User: The target is a DUF2188 domain-containing protein from Microbacterium.

Target sequence: MNITWKQADHDVYVATRDGEYAGFVAVDGASHVLHDRHSRRLGSYPSLSAARSALESFGAPASASAHRPRRSARSRRRPSTARSR

Starting nanobody, numbered sequentially: QVQLQESGGGSVQAGGSLRLSCVASGSGLSITLADWYRQAPGKQRELVAGIFADGFSHYGDFVKGRFTISRDNAKNTVYLQMDSLKPEDTAVYYCAAYIRVRGRPSETYWGHGTQVTVSS

Structure prediction before any mutation:
């Protein structure tokens, strides 16, 4: 699973995963605000590298979340999006 | 002061087309990225489309190729061409943009919305 980043403007960085749009980071003052592919805010981070690392965590397998088949569920910690579920 | 203003909404029969415009007014500004959202009564606001400064665009899953976002940087304007409209596209459409004003960090601005009504 590859996430590729490009700079779309000096304060905007766009992510794609395997050629599909995956979200972006917008710099808002000192904050690096991560958004998903629906432009929902996922979090605010003190650096670009922190925001990128966070997207990699959210970019784990699709939202099929642990309630389904189960082969790989045991070995993965839930990303923060699974924190409440 | 920076303001966003939508226009181009209105009523159309199913299968019809509309073109929405979103104009950013102010001096020394550039649109870093822009999104169109919509909200129907009783529903949550949802992303329709977005476009970045380099022209890369993306769409909400329900669009299914029916809408096209574009921008004209010289006019600080973002467009949403909506074709093959369905009654379920009836909503207030909002423009949101991340705008850089000379000498300042980019900030998010929202328009006031424009009504789109699609009758069957």
């Amino acid at each position: 699973m590859n996430i590729t980043w490009k700079q779309a403007d000096h304060d905007v960085y766009v992510a794609t995963r395997d050629g599909e749009y995956a979200g972006f980071v917008a710099v808002d003052g000192a904050s690096h605000v991560l958004h998903d592919r629906h432009s929902r805010r996922l979090g605010s981070y003190p650096s670009l590298s922190a925001a990128r690392s966070a997207l990699e965590s959210f970019g784990a397998p699709a939202s099929a979340s642990a309630h389904r088949p189960r082969r790989s569920a045991r070995s993965r910690r839930r990303p923060s999006t699974a924190r409440s579920r | 002061q920076v303001q966003l203003q939508e226009s181009g909404g209105g009523s159309v029969q199913a299968g019809g087309s509309l073109r929405l415009s979103c104009v950013a007014s102010g001096s020394g500004l550039s649109i870093t990225l822009a999104d169109w959202y919509r909200q129907a009564p009783g529903k949550q606001r949802e992303l329709v489309a977005g476009i970045f400064a380099d022209g890369f665009s993306h769409y909400g899953d329900f669009v299914k190729g029916r809408f096209t976002i574009s921008r004209d940087n010289a006019k600080n304007t973002v467009y949403l061409q909506m074709d093959s409209l369905k009654p379920e596209d009836t909503a207030v459409y909002y423009c949101a943009a991340y705008i850089r004003v000379r000498g300042r960090p980019s900030e998010t601005y929202w328009g006031h919305g424009t009504q789109v009504t699609v009758s069957s």

Reply: Every structure and outcome here is a computed prediction, not a measurement.

User: What does F52M do to the nanobody?

Reply: Phe52, in CDR2, rests against the target's Ala8, Val12, Val14, Tyr21 and Phe24. The mutation brings a large predicted loss, and no reliable pose emerges. Methionine is hydrophobic too, so this patch probably needs a flat, rigid ring.

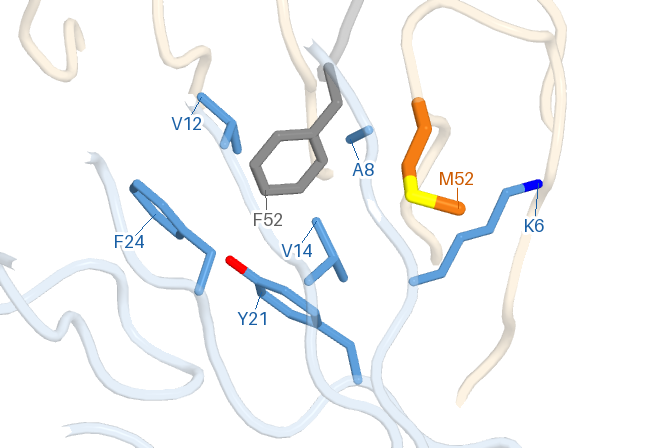
F52M near target Val12, Val14, Tyr21 and Phe24, with the old side chain gray, the new one orange and target residues blue. Only one of the repeated predictions is pictured each time, with dashes for its possible hydrogen bonds; only those that persist from model to model count as bonds in the text.

User: And F52T + D54M + S106H?

Reply: Besides Phe52, this replaces Asp54 in CDR2, which pairs with target Lys6, and Ser106 in CDR3, which hydrogen-bonds to target Asp11. Predicted binding is greatly reduced. The binder's placement becomes uncertain; losing the ring could be enough, though the mutations cannot be separated.

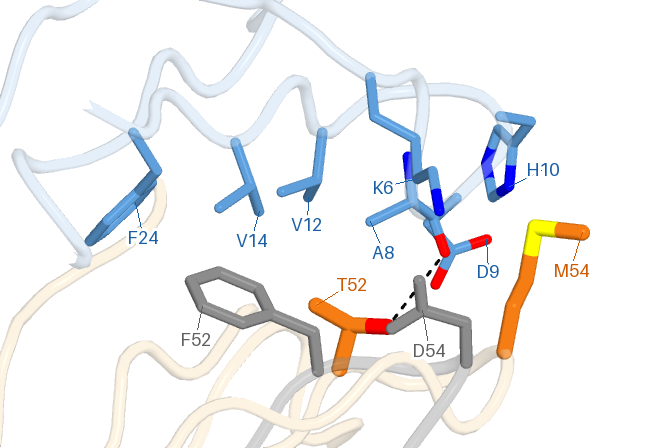
F52T and D54M near target Lys6, Ala8, Val12, Val14 and Phe24.

User: What about F52H + F56Y + P105M?

Reply: Phe56, beside Phe52, lies against target Lys6, Val14 and Tyr21, while Pro105 only grazes target Gly29. This is a much poorer predicted binder, again without a dependable pose. Histidine may be too small and polar for position 52, but the other mutations could contribute.

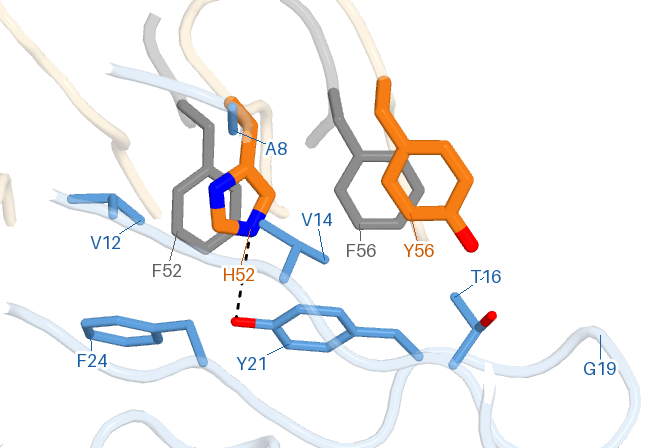
F52H and F56Y near target Val12, Val14, Tyr21 and Phe24.

User: How does A53P fare?

Reply: Ala53, in CDR2, touches target Asp9. The result is a predicted loss. Proline keeps that contact and adds target Ala8, so contacts do not explain it; its rigid backbone may suit the loop badly.

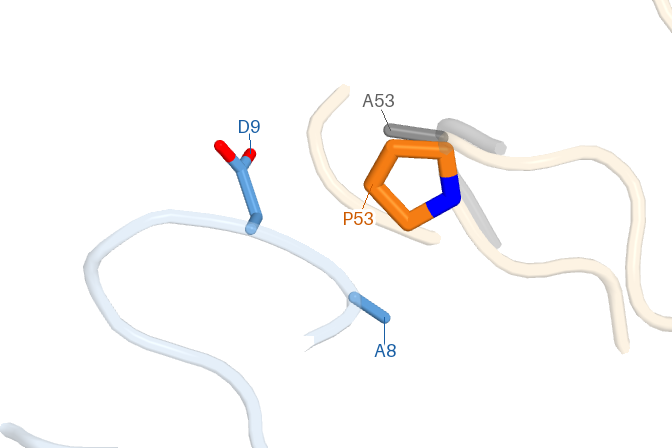
A53P near target Ala8 and Asp9, with the old binder laid onto the new pose.

User: And A53P + H58F + S106E?

Reply: Ala53 meets target Asp9, His58 in CDR2 packs against and hydrogen-bonds to target Tyr21, and Ser106 bonds to target Asp11. Predicted binding is reduced. Phe58 keeps the packing without the bond, and Glu106 puts negative charge beside Asp11. Either could hurt, but A53P is already unfavorable alone.

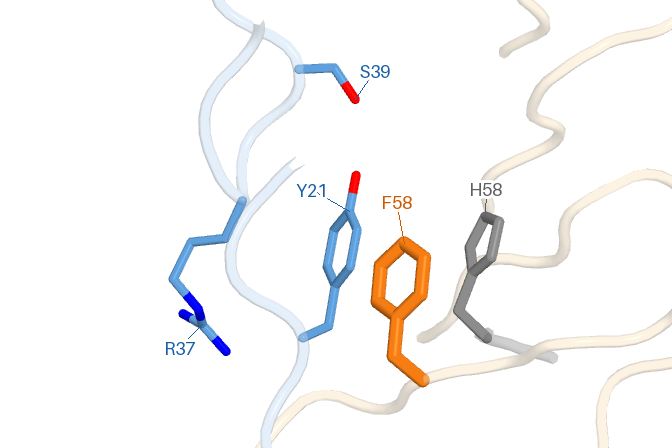
H58F near target Tyr21, Arg37 and Ser39.

User: What happens with T32I + S106Q + E107D?

Reply: Thr32, in CDR1, touches target Asp9, Ser106 bonds to target Asp11, and Glu107 in CDR3 has no lasting contact. This is a much better predicted binder, and it becomes the current lead.

The pose moves. Ile32 settles against target Val12, Asp107 forms a salt bridge with target Arg41, and Gln106 has no stable partner. The binder's Tyr37 gains a hydrogen bond to the backbone of target His38, and Phe56 and Tyr98 reach target Thr16 and Phe24 respectively, while a few contacts go, including Asp61's bridge to target Arg37. Isoleucine against valine is a plausible hydrophobic gain, but no single mutation can be credited.

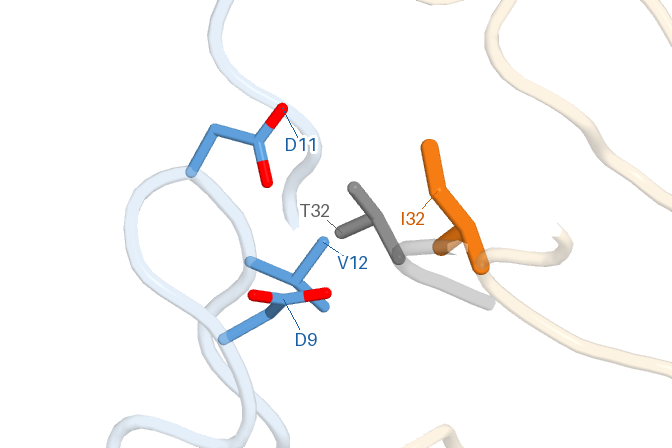
T32I near target Asp9, Asp11 and Val12.

User: What does P105R do to the current lead?

Reply: Pro105 now leans on target Asp28. Predicted binding is essentially unchanged, so the mutation is not kept. Arg105 sits near the like-charged target Arg41, and the binder's Arg104 loses its salt bridge to Asp28. New hydrogen bonds from Gln106 to target Val27 and Asp28 may compensate.

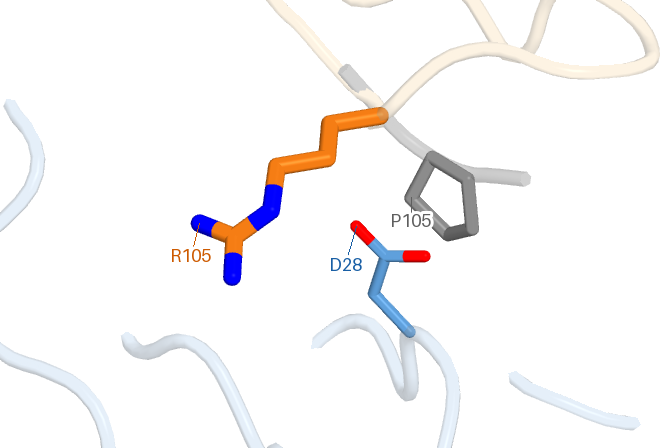
P105R near target Asp28, with the old binder laid onto the new pose.

User: And S57K + Y98F + R104G?

Reply: Ser57, in CDR2, has no regular partner. In CDR3, Tyr98 covers target Phe24, Ala26 and His35, and Arg104 pairs with target Asp28. The design is a poorer predicted binder. Phe98 loses His35, and neither Lys57 nor Gly104 holds a contact. The missing hydroxyl or a more flexible CDR3 could be responsible.

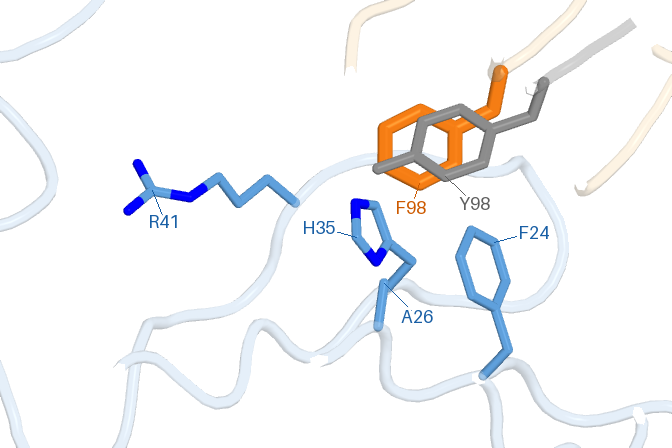
Y98F near target Phe24, Ala26 and His35.

User: What about F52Y?

Reply: In the current lead, Phe52 sits among target Val12, Val14, Tyr21 and Phe24. Adding a hydroxyl causes a large predicted loss and leaves no trustworthy pose. The site is probably too snug and nonpolar for it, so an aromatic ring alone is not enough.

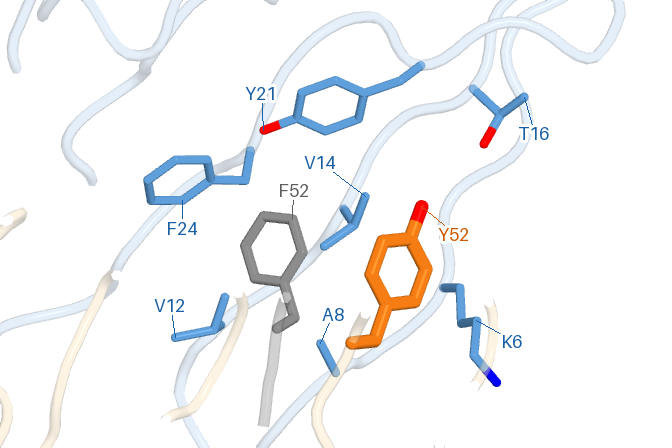
F52Y near target Val12, Val14, Tyr21 and Phe24.

User: How does D54V + R100G + D107S fare?

Reply: All three old residues form salt bridges: Asp54 with target Lys6, Arg100 in CDR3 with target Asp9 and Asp11, and Asp107 with target Arg41. Predicted binding is sharply reduced. The binder shifts, and of the new residues only Val54 keeps a contact, with target Ala8. Removing so much charge pairing is the likely cause, though each bridge's share is unknown.

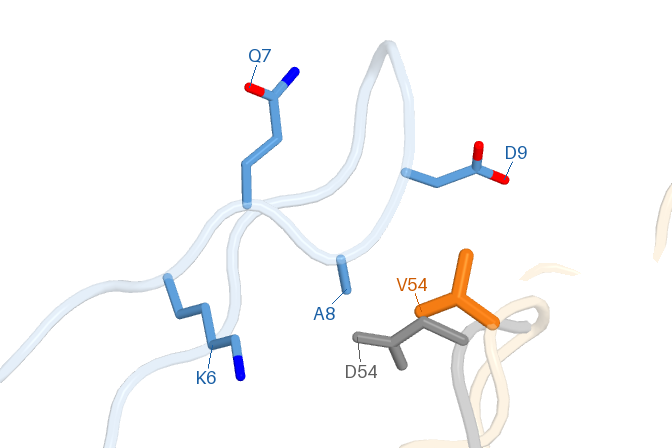
D54V near target Lys6, Ala8 and Asp9.

User: And Y98T + R100Q + P105R?

Reply: Tyr98 lies over target Phe24, Ala26 and His35, Arg100 bridges target Asp9 and Asp11, and Pro105 touches target Asp28. A large predicted loss follows. In an altered pose, all three replacements merely brush the target. Since P105R is neutral alone, the missing ring at 98 and charge at 100 are the likelier causes.

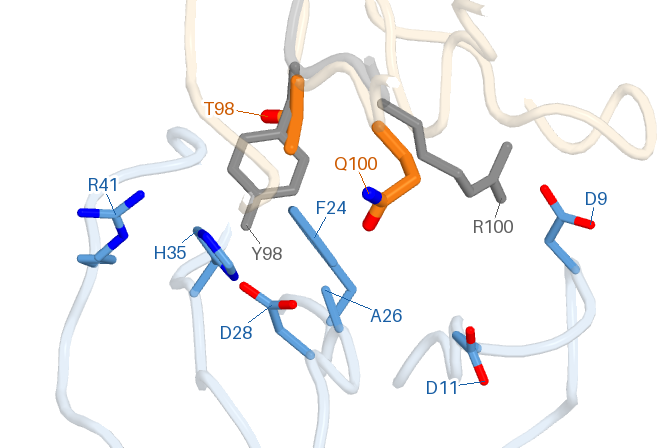
Y98T and R100Q near target Asp9, Asp11, Phe24, Ala26 and His35.

User: What happens with L33I + Y98F + R104M?

Reply: Leu33, in CDR1, shares target Phe24 with Tyr98, and Arg104 pairs with target Asp28. This is a poorer predicted binder. Ile33 and Phe98 keep their predecessors' contacts, while Met104 makes none consistently. The lost bridge is an incomplete explanation, because P105R loses it at no net cost. Both designs with Y98F also replace Arg104, so those effects stay entangled.

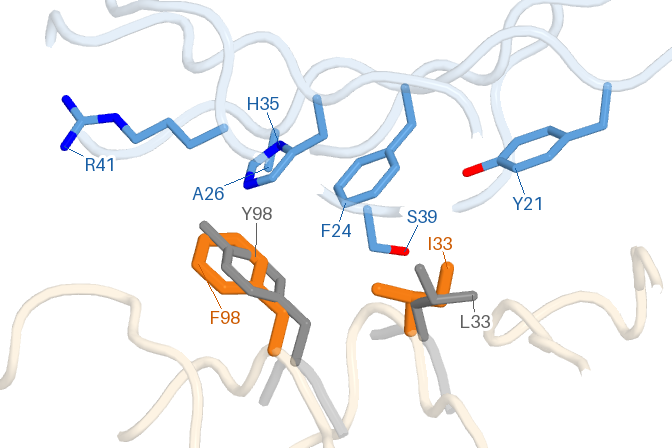
Y98F and L33I near target Tyr21, Phe24, Ala26 and His35.

User: What does D107E do?

Reply: It restores the starting residue in place of Asp107, which pairs with target Arg41. Predicted binding is improved, and this design becomes the current lead.

Glu107 has no persistent contact, and Arg104 and Pro105 let go of target Asp28. Gln106 instead packs against Asp28, bonds to it through its own backbone, and bonds to the backbone of target Val27. CDR3 may sit more comfortably this way, but these contacts also appear in poorer designs, so they do not fully explain the gain.

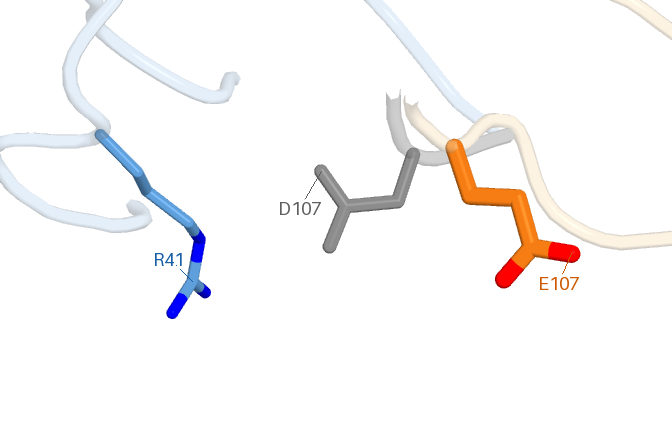
D107E near target Arg41.

User: And D54E + Y98R + Q106L?

Reply: Asp54 pairs with target Lys6, Tyr98 covers target Phe24, Ala26 and His35, and Gln106 now hydrogen-bonds to target Asp11, Val27 and Asp28. The design is a far poorer predicted binder. As the pose changes, Glu54 misses Lys6 despite keeping the charge, Arg98 loses Ala26 although it bonds to His35, and Leu106 only skims target Val12. The binder's Asp35 and Tyr37 also lose their bonds to target Ser39 and His38. The combined loss of polar contacts probably matters.

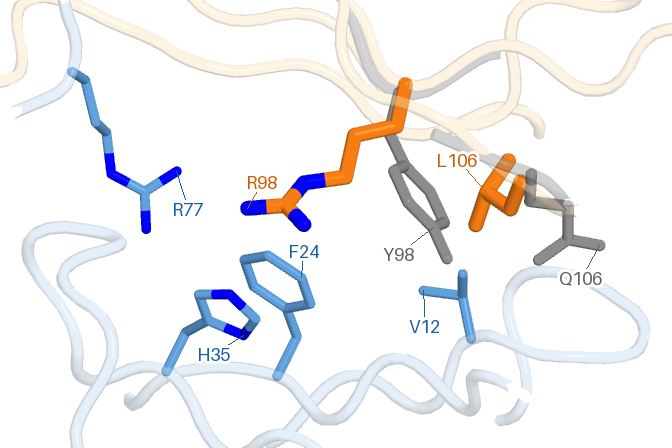
Y98R and Q106L near target Val12, Phe24 and His35, with the old binder laid onto the new pose.

User: What about D35Y + F52I + F56L?

Reply: Asp35, in CDR1, bonds to target Ser39, while Phe52 and Phe56 together cover target Val12, Val14, Thr16, Tyr21 and Phe24. The predicted loss is large. The binder repositions, with Tyr35 bonding to target Tyr21, Ile52 touching only Val14, and Leu56 moving to target Lys6, which Asp54 releases. Aliphatic side chains seem unable to cover this surface as the rings do, though the bulky Tyr35 may also interfere.

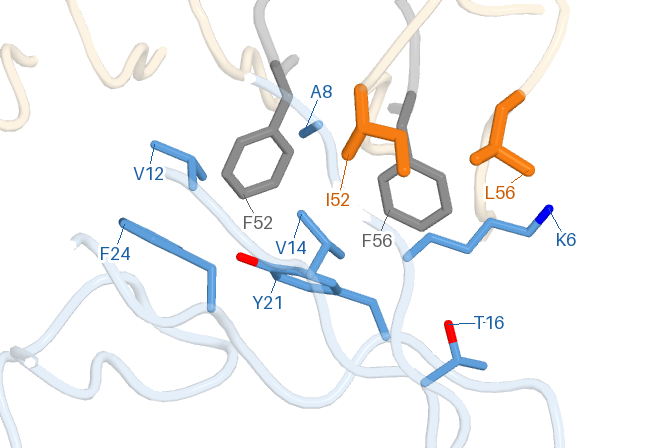
F52I and F56L near target Lys6, Val12, Val14, Tyr21 and Phe24.

User: How does D54L fare?

Reply: Asp54 pairs with target Lys6 and touches target Ala8. Predicted binding is reduced. Leu54 packs against Ala8 and target Asp9 and gains a backbone hydrogen bond with Ala8, but the Lys6 bridge disappears, as does Arg100's bridge to Asp9. Extra packing apparently cannot replace the charge pairing.

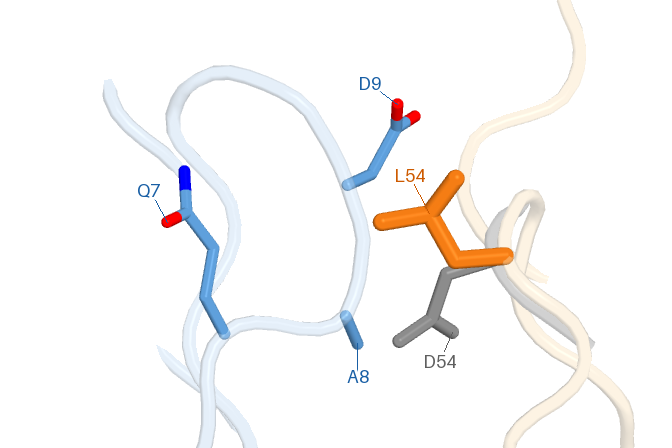
D54L near target Gln7, Ala8 and Asp9, with the old binder laid onto the new pose.

User: And L33T + H58W + Q106K?

Reply: Leu33 touches target Phe24, His58 touches target Tyr21, and Gln106 bonds to target Asp11, Val27 and Asp28. This is a much poorer predicted binder. Thr33 and Trp58 keep the same partners, and Lys106 even forms salt bridges with Asp11 and Asp28, so the contacts give no clear reason. Threonine may be too small and polar, or tryptophan too bulky.

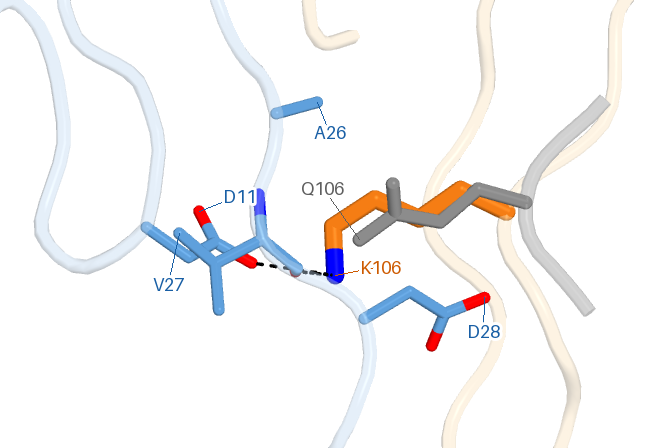
Q106K near target Asp11, Val27 and Asp28.

User: Which design is best overall, and what does this target want?

Reply: The best is the current lead, which differs from the start by T32I + S106Q. It is a far better predicted binder, with a confidently modelled interface.

Final sequence: QVQLQESGGGSVQAGGSLRLSCVASGSGLSIILADWYRQAPGKQRELVAGIFADGFSHYGDFVKGRFTISRDNAKNTVYLQMDSLKPEDTAVYYCAAYIRVRGRPQETYWGHGTQVTVSS

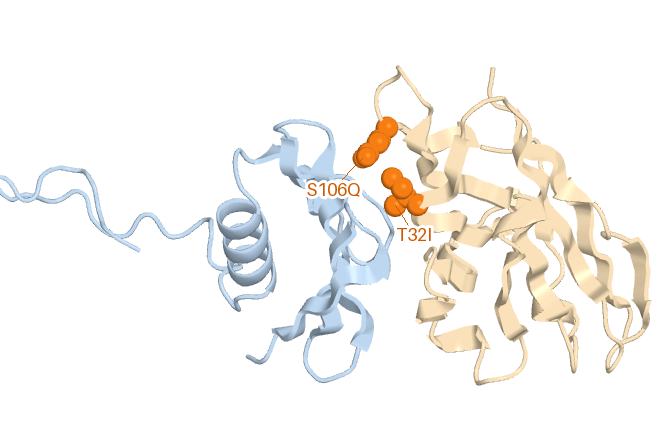
The final complex, with the target pale blue, the binder pale orange and side chains that differ from the start as orange spheres.

The predictions favor a hydrophobic center on the target's strands. Phe52 has the firmest support, covering target Val12, Val14, Tyr21 and Phe24; even methionine or tyrosine there brings a large predicted loss. Around it, Ile32, Leu33, Phe56, His58 and Tyr98 extend the packing, although none is tested alone.

At the edges, they favor a short acidic Asp54 facing target Lys6, a basic Arg100 facing target Asp9 and Asp11, and a polar Gln106 along target Val27 and Asp28, with the binder's Asp35 and Tyr37 bonding to the target's His38–Ser39 loop. At 107, glutamate is preferred even though aspartate makes a salt bridge.

They disfavor replacing Phe52, placing proline at 53 or leucine at 54, and, less certainly, losing Tyr98 or Arg100. Added contacts and salt bridges do not by themselves make a better predicted binder.